The target is the Holliday junction resolvase RecU, a bacterial enzyme that cuts four-way DNA junctions. Its binder is a helical miniprotein of 79 residues.

Target sequence: MATNAGKKFEEDFKNSVNTDEIFLQRLKDGTTGTVNGQMVRFKNKNLCDFLLFKDGQLVLVELKSFLGKSMSFSNIKSTVDEQQTFLYNLRLEAKKKNVKAYMILNFRDLSETYAIDIHNFDEFYKITNKKSINIDEVRQLGKQLFQQKKRTNYRYEISDLFN

Starting binder: SLKTQLKLIKEFLEYIPSPSFILEILLNVLEDIKELIDKIEKSISSSDDDKKKKKKKKELEEAYDEVVEIFKDIKKAYQ

Co-folded model of the target and the binder:
């Protein structure tokens, strides 16, 4: 995920959020932080890429950006146990009232971006024998986010992720 | 604005009852504020706008200290 183009997508997504109305927080693979000059150890695995909160609704998003018409599952977290833990934790949080969780898939060369509810993605992932998900499947499982080209950047319609 | 973001953080904290999740989020907030402070420190040495940048730095430091106090209060309450 940490390609320059992937970082560009994350930055454009972040910059699409109105932080006057939405609490936006990037979640890192947290291990160690500093509070008042002292080290504090924290959890080893992040839940997702971003947390968004507005008016009592929590939205959790995992971002993926790639070329072509299919996303390889190799772009999801690296081990079966970690992948299972990641999907389980994100899905568990999404069962809570007023919590939604999405995989956000950015098809760079098509300039199309889709949000798939994590429950729909997990169901597809568990059933499929394939090692990827193609654009036709993404269109059936998710919804397209409007994206607008701004000179050198994209801006995404974030409100579609909330009720 | 930074004050608006602190208000939104406090609203989020009231929504989530899990102390460990809250503490993790607050650490991420603290890291983000520290990165902004570090960027301003670098730019102060290279700019004629040092007074405005010093004011912004002070605001970030005050926000950092406020989040640290929230972190400590939550950690103390749930030990």
């Amino acid at each position: 995920m940490a390609t320059n183009a992937g970082k560009k997508f994350e930055e454009d997504f972040k910059n699409s959020v109105n932080t006057d109305e939405i609490f936006l927080q990037r979640l890192k693979d947290g291990t160690t932080g500093t509070v008042n000059g002292q080290m504090v150890r924290f959890k080893n695995k992040n839940l997702c890429d971003f947390l968004l909160f507005k008016d009592g609704q929590l939205v959790l998003v995992e971002l993926k950006s790639f070329l072509g018409k299919s996303m390889s599952f190799s772009n999801i977290k690296s081990t079966v146990d970690e992948q299972q833990t990641f999907l389980y934790n994100l899905r568990l949080e999404a069962k809570k009232k007023n919590v939604k969780a999405y995989m956000i898939l950015n098809f760079r060369d098509l300039s199309e971006t889709y949000a798939i509810d994590i429950h729909n993605f997990d169901e597809f992932y568990k059933i499929t024998n394939k090692k990827s998900i193609n654009i036709d499947e993404v269109r059936q499982l998710g919804k397209q986010l409007f994206q607008q080209k701004k000179r050198t950047n994209y801006r995404y319609e974030i409100s579609d992720l909330f009720n | 604005s930074l004050k608006t973001q602190l208000k939104l953080i406090k609203e989020f904290l009231e929504y989530i009852p899990s102390p460990s999740f809250i503490l993790e989020i607050l650490l991420n907030v603290l890291e983000d504020i520290k990165e902004l402070i570090d960027k301003i420190e670098k730019s102060i040495s290279s700019s004629d706008d040092d007074k405005k940048k010093k004011k912004k730095k002070k605001e970030l430091e005050e926000a950092y200290d406020e989040v640290v106090e929230i972190f400590k209060d939550i950690k103390k309450a749930y030990q």

The site on the target combines strand residues, including Phe23, Gln25, Val35, Val40, Leu51, Phe53 and Leu58, with loop residues such as Asp20, Lys28 and Phe42. All structures and binding effects here are computed predictions, with no experiments behind them.

Every mutation is in the binder. Each mutant is made from, and compared with, the best design so far, called the reference.

Problem: Lys72, in helix 3, only grazes target Asn36. Is K72E predicted to improve the fit to the target?

Solution: No, predicted binding is about the same, and the mutation is not kept. Glu72 rests against target Val35, while binder Glu31 loses its salt bridge to target Lys28. This position appears to tolerate either charge.

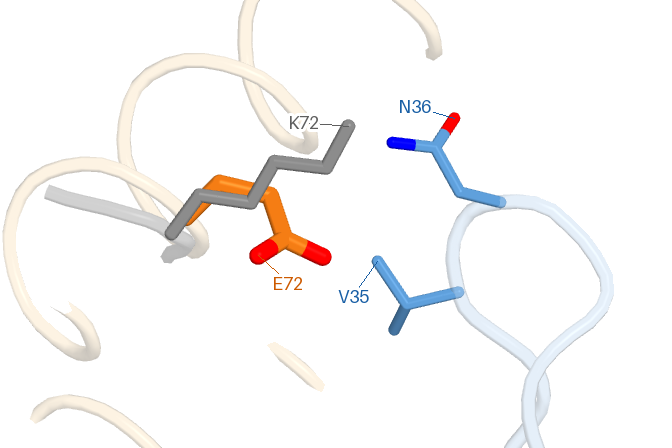
K72E beside target Val35 and Asn36, with the old side chain gray, the new one orange and target residues blue. Throughout, dashed lines are the polar contacts of just the one model drawn; the text follows the consensus of the predictions, so the two can differ.

Problem: Val29, in helix 2, lies against target Phe23 and Gln25. Is V29S expected to gain affinity?

Solution: No, predicted affinity falls sharply, and Val29 stays. The mutant cannot be placed on the target with confidence. Serine is smaller and polar, so it probably leaves a poorly filled space beside the aromatic ring.

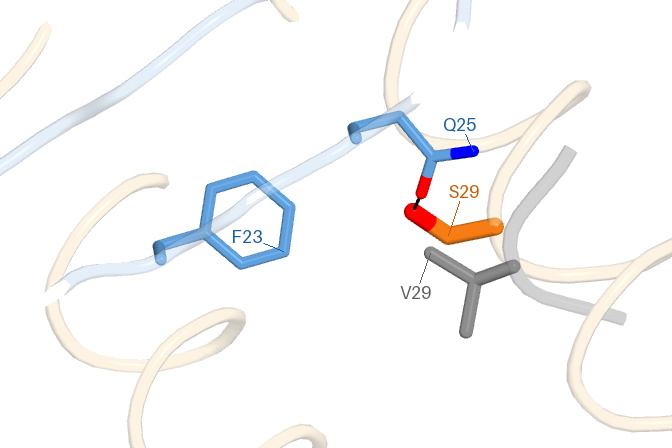
V29S with target Phe23 and Gln25.

Problem: In helix 2, Leu23 touches target Phe42 and Glu35 forms a salt bridge with target Lys28. In helix 3, Val68 meets target Val35. Is L23D + E35S + V68H a predicted gain, loss or wash?

Solution: A large predicted loss, so the reference stands. None of the new side chains keeps a steady hold on the target, and binder Gln5, Glu24 and Glu31 also lose contacts. Giving up nonpolar packing and charge pairing together is a plausible cause, but the blame cannot be divided.

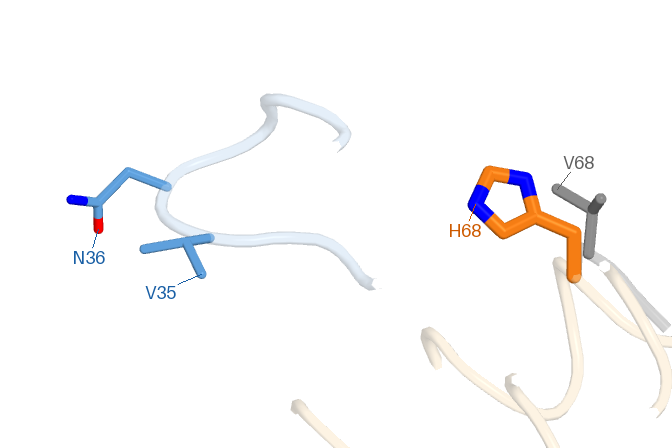
V68H near target Val35 and Asn36.

Problem: Tyr15, in helix 1, covers target Phe53 and Gly56, Glu24 leans on target Phe42, and Lys72 brushes target Asn36. Going by predicted binding, would we regret ordering Y15T + E24Q + K72N?

Solution: Not really; predicted binding hardly moves, and the reference is retained. Thr15 and Gln24 keep their predecessors' partners, Asn72 hydrogen-bonds to target Asn36, and binder Val68 slips off target Val35. The large ring at position 15 seems dispensable, at least in this combination.

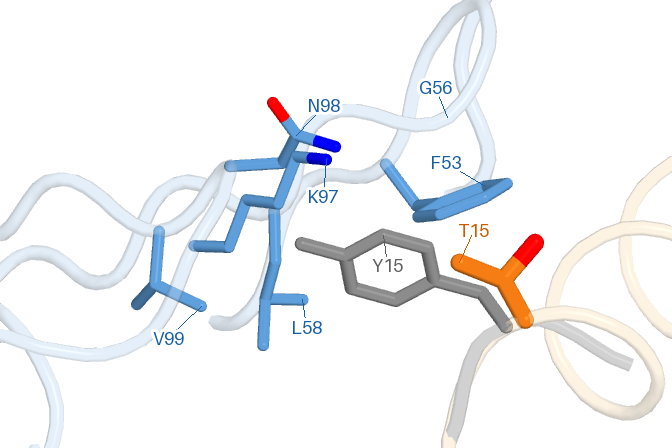
Y15T with target Phe53, Gly56 and Leu58.

Problem: Leu8, in helix 1, sits against target Glu21, Ile22 and Phe23. In helix 2, Leu27 meets target Gly33 and Phe42, and Leu30 just reaches target Val35. Assume L8F + L27V + L30K is introduced. Is binding predicted to drop?

Solution: Yes, it is predicted to drop steeply, and the mutant is set aside. No reliable bound arrangement emerges. Crowding at position 8, reduced reach at 27 or a charge among nonpolar neighbors at 30 could each contribute.

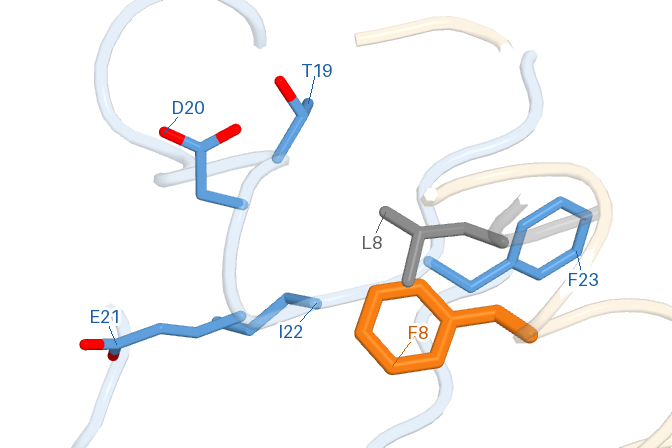
L8F with target residues Thr19 through Phe23.

Problem: Leu30 makes only glancing contact with target Val35. True or false: L30W weakens predicted binding.

Solution: True, predicted binding is much weaker, so Leu30 remains. Trp30 finds no steady partner on the target. Binder Gln5 and Ile16 gain contacts, but Glu24, Glu31 and Tyr64 lose theirs. These scattered changes suggest that the bulky ring disturbs how the helices sit.

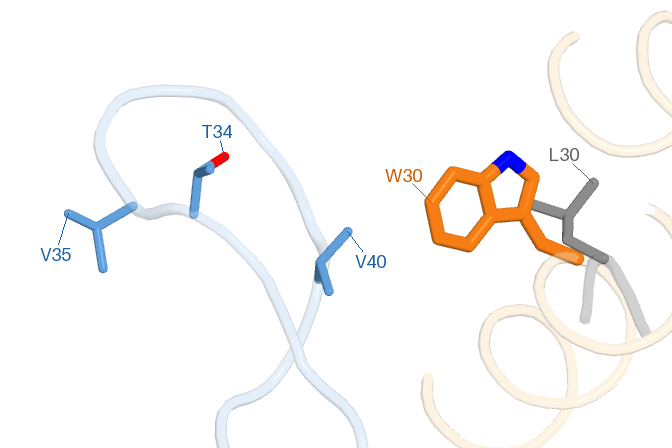
L30W near target Thr34, Val35 and Val40.

Problem: Gln5, in helix 1, hydrogen-bonds to the backbone of target Thr19 and Ile22. Leu27 contacts target Gly33 and Phe42, and Phe71, in helix 3, rests on target Val35 and Val40. Is Q5F + L27M + F71L predicted to improve complementarity?

Solution: No, predicted binding is far worse, and none of these is kept. Phe5 trades the hydrogen bonds for packing on target Phe23, Met27 scarcely reaches target Val40, and Leu71 has no lasting target contact. Binder Glu31 and Val68 also lose partners. Uncovering the target's valines may be costly, though no mutation is isolated here.

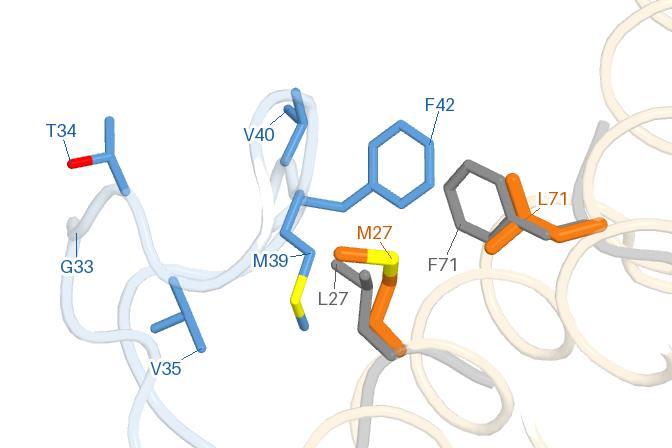
L27M + F71L with target Gly33, Val35, Val40 and Phe42.

Problem: In helix 2, Ile25 touches target Phe23 and Leu51, while Asp32 hydrogen-bonds to target Gln25 and pairs with target Lys28. Lys53, in helix 3, has no regular target partner. Is I25V + D32S + K53N expected to raise affinity?

Solution: No, predicted affinity is essentially level, and the reference stays. Val25 retains only target Phe23, Ser32 keeps the hydrogen bond to target Gln25, and Asn53 still has no partner. Binder positions 31 and 32 both lose their salt bridges to target Lys28, suggesting that these are not essential.

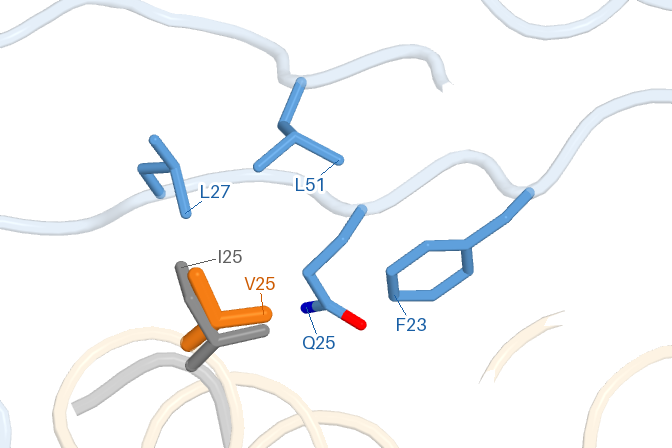
I25V with target Phe23, Gln25, Leu27 and Leu51.

Problem: Glu11, in helix 1, skims target Phe53. Is E11L a predicted gain, loss or wash?

Solution: A predicted loss, and Glu11 is retained. Leu11 gets no better purchase on target Phe53, so the added hydrophobicity brings no new packing. Binder Glu31, Val68 and Phe71 lose contacts farther away, which the local change does not readily explain.

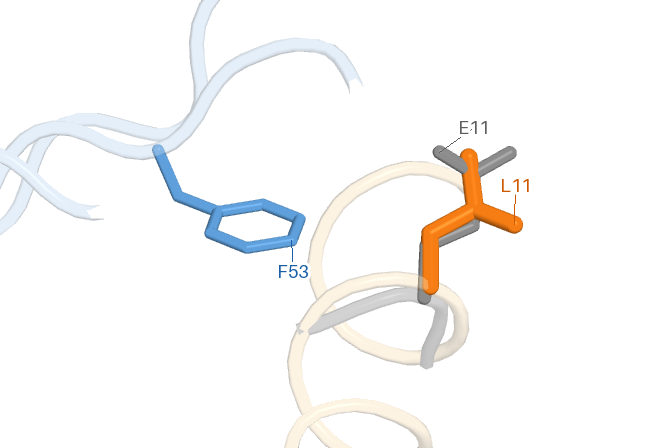
E11L beside target Phe53.

Problem: Thr4, in helix 1, touches target Asp20, Tyr15 covers target Phe53 and Gly56, and Val68 meets target Val35. Would the binding prediction make us regret ordering T4R + Y15V + V68A?

Solution: No, predicted binding improves, and this mutant becomes the reference. Arg4 lies against target Asp20 and hydrogen-bonds to its backbone. Val15 keeps target Phe53, Ala68 lightly touches target Val35 and Asn36, and binder Gln5 loses its hydrogen bonds to the target backbone. A long, positive side chain plausibly suits this acidic loop, but the credit belongs to the combination.

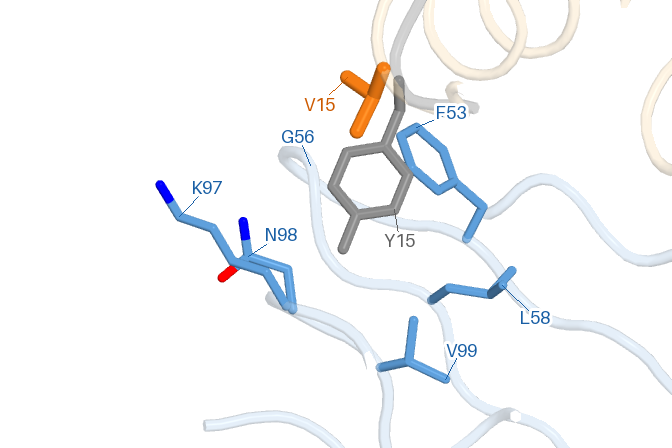
Y15V with target Phe53, Gly56 and Leu58.

Problem: Pro17, in a binder loop, has no steady target contact. Glu24 touches target Phe42, and Val29 touches target Phe23. Suppose P17N + E24Q + V29S is introduced. Is binding predicted to fall?

Solution: Yes, it is predicted to fall a long way, leaving the reference in place. The modelled complex is too uncertain to assign contacts. V29S is the likeliest cause, since it had this effect alone and E24Q appeared in a neutral mutant. P17N has not been tested separately.

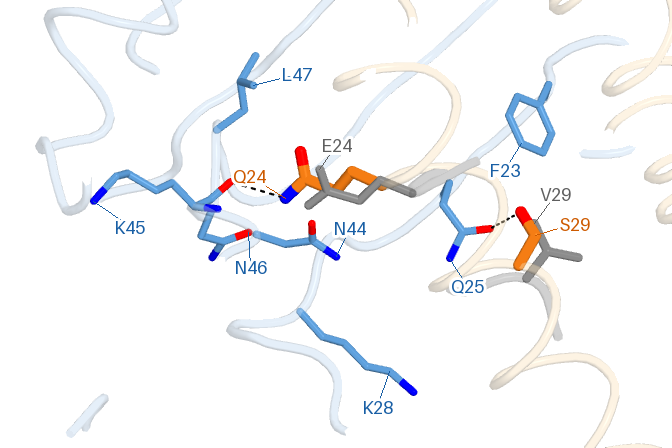
E24Q + V29S with target Phe23, Gln25, Lys28 and Leu47.

Problem: Phe12, in helix 1, nestles among target Phe23, Leu51, Phe53 and Leu58. Leu23 touches target Phe42, and binder Leu27 touches target Thr31, Gly33 and Phe42. True or false: F12Y + L23Y + L27F gives a weaker predicted binder.

Solution: True, it is predicted to be far weaker and is dropped. Tyr12 loses target Phe23 and Leu51, Tyr23 stays on target Phe42, and Phe27 extends to target Val35 and Val40. Binder Gln5 regains its hydrogen bonds. A hydroxyl in the nonpolar patch may be unfavorable, although either of the other rings could also be responsible.

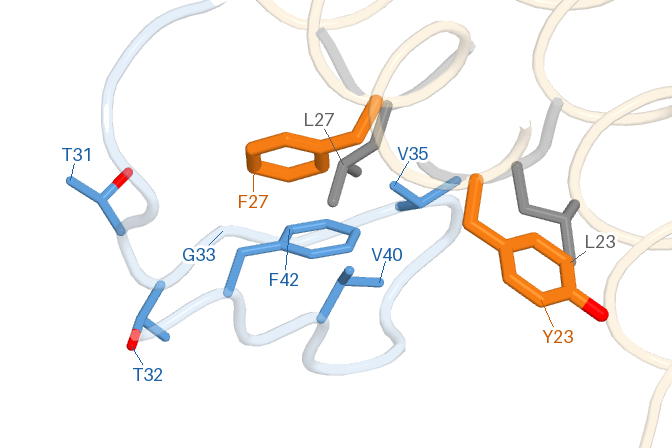
L23Y + L27F with target Gly33, Val35, Val40 and Phe42.

Problem: Phe12 contacts target Phe23, Leu51, Phe53 and Leu58. Is F12W predicted to complement that surface better?

Solution: No, predicted binding worsens greatly, so Phe12 stays. Trp12 keeps the same partners, binder Gln5 recovers its hydrogen bonds, and binder Ile25 reaches target Leu27. The contacts do not explain the decline; perhaps the larger ring fits only with strain.

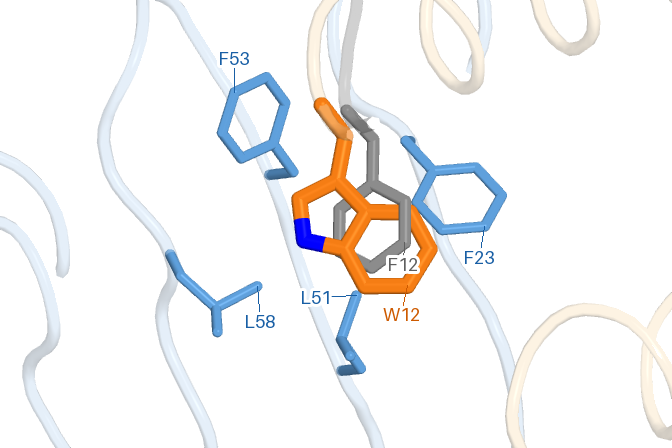
F12W among target Phe23, Leu51, Phe53 and Leu58.

Problem: Asp32 has a hydrogen bond to target Gln25 and a salt bridge to target Lys28. Is D32N expected to increase affinity?

Solution: No, predicted affinity is much lower, and Asp32 is kept. Asn32 hydrogen-bonds to target Lys28 but lets go of target Gln25, while binder Gln5 and Asn28 gain contacts. The earlier mutant containing Ser32 also lacked the charge, yet held target Gln25 and stayed level. That hydrogen bond may therefore matter more than the salt bridge, though the backgrounds differ.

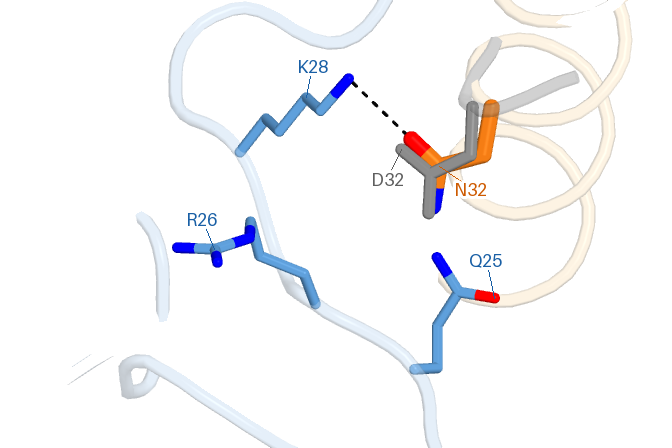
D32N with target Gln25, Arg26 and Lys28.

Problem: Phe21, in helix 2, rests on target Leu51. Is F21I a predicted gain, loss or wash?

Solution: A heavy predicted loss, and the reference is unchanged. Ile21 contacts target Leu47 and Glu93 instead of Leu51. Binder Asn28 picks up target Leu27, but the backbone of binder Ser1 loses its hydrogen bond to target Asp20. A branched side chain probably cannot cover the patch as the flat ring does.

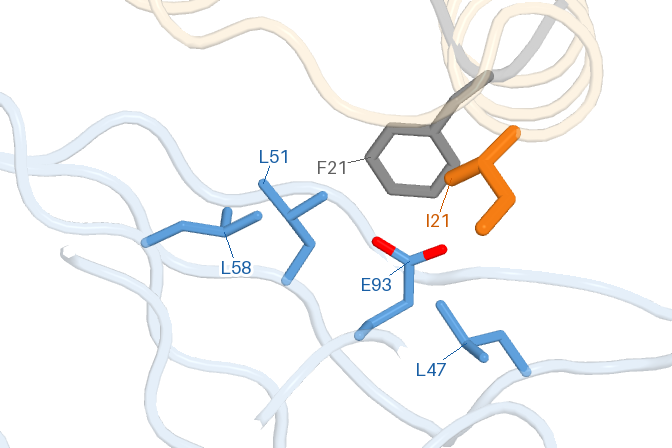
F21I with target Leu47, Leu51, Leu58 and Glu93.

Problem: Val15 lies against target Phe53. On predicted binding alone, would ordering V15A be a cause for regret?

Solution: No, predicted binding improves, and this becomes the reference. Ala15 still touches target Phe53, and binder Asn28 gains packing against target Lys28. A methyl group appears sufficient here. Alanine also favors helices more than valine does, which may help helix 1 settle onto the target.

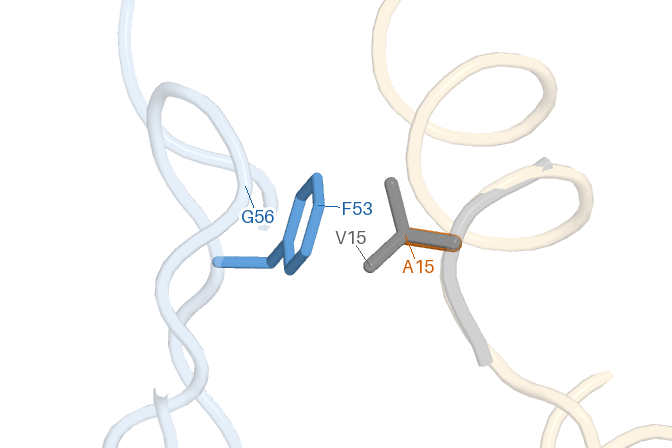
V15A with target Phe53 and Gly56.

The best design overall carries T4R + Y15A + V68A relative to the start. It is predicted to bind far better than the starting binder, and its interface is modelled with confidence.

Final binder: SLKRQLKLIKEFLEAIPSPSFILEILLNVLEDIKELIDKIEKSISSSDDDKKKKKKKKELEEAYDEVAEIFKDIKKAYQ

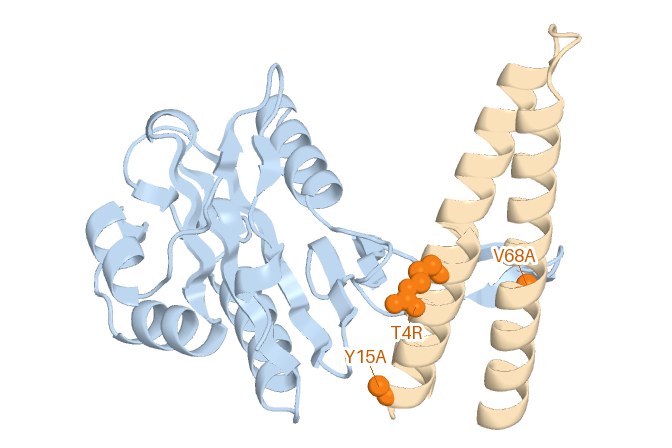
The final complex, with the target pale blue, the binder pale orange and side chains that differ from the start as orange spheres.

The predictions favor a closely fitted nonpolar core. Binder Leu8, Ile9, Phe12, Phe21, Ile25 and Val29 cover the surface formed by target Phe23, Leu51, Phe53 and Leu58, with the clearest support for phenylalanine at 12 and 21 and valine at 29. Binder Leu23, Leu27, Leu30 and Phe71 cover a second patch, at target Val35, Val40 and Phe42.

Around the edges, the predictions favor a small residue at binder position 15 and a side chain at 32 that can hydrogen-bond to target Gln25. Arg4 beside target Asp20 and Ala68 near target Val35 are supported only as part of a combination. The modelled results argue against tryptophan at 12 or 30, serine at 29, isoleucine at 21, asparagine at 32 and leucine at 11. On this target, they reward side chains that match the available space more than added bulk or extra contacts.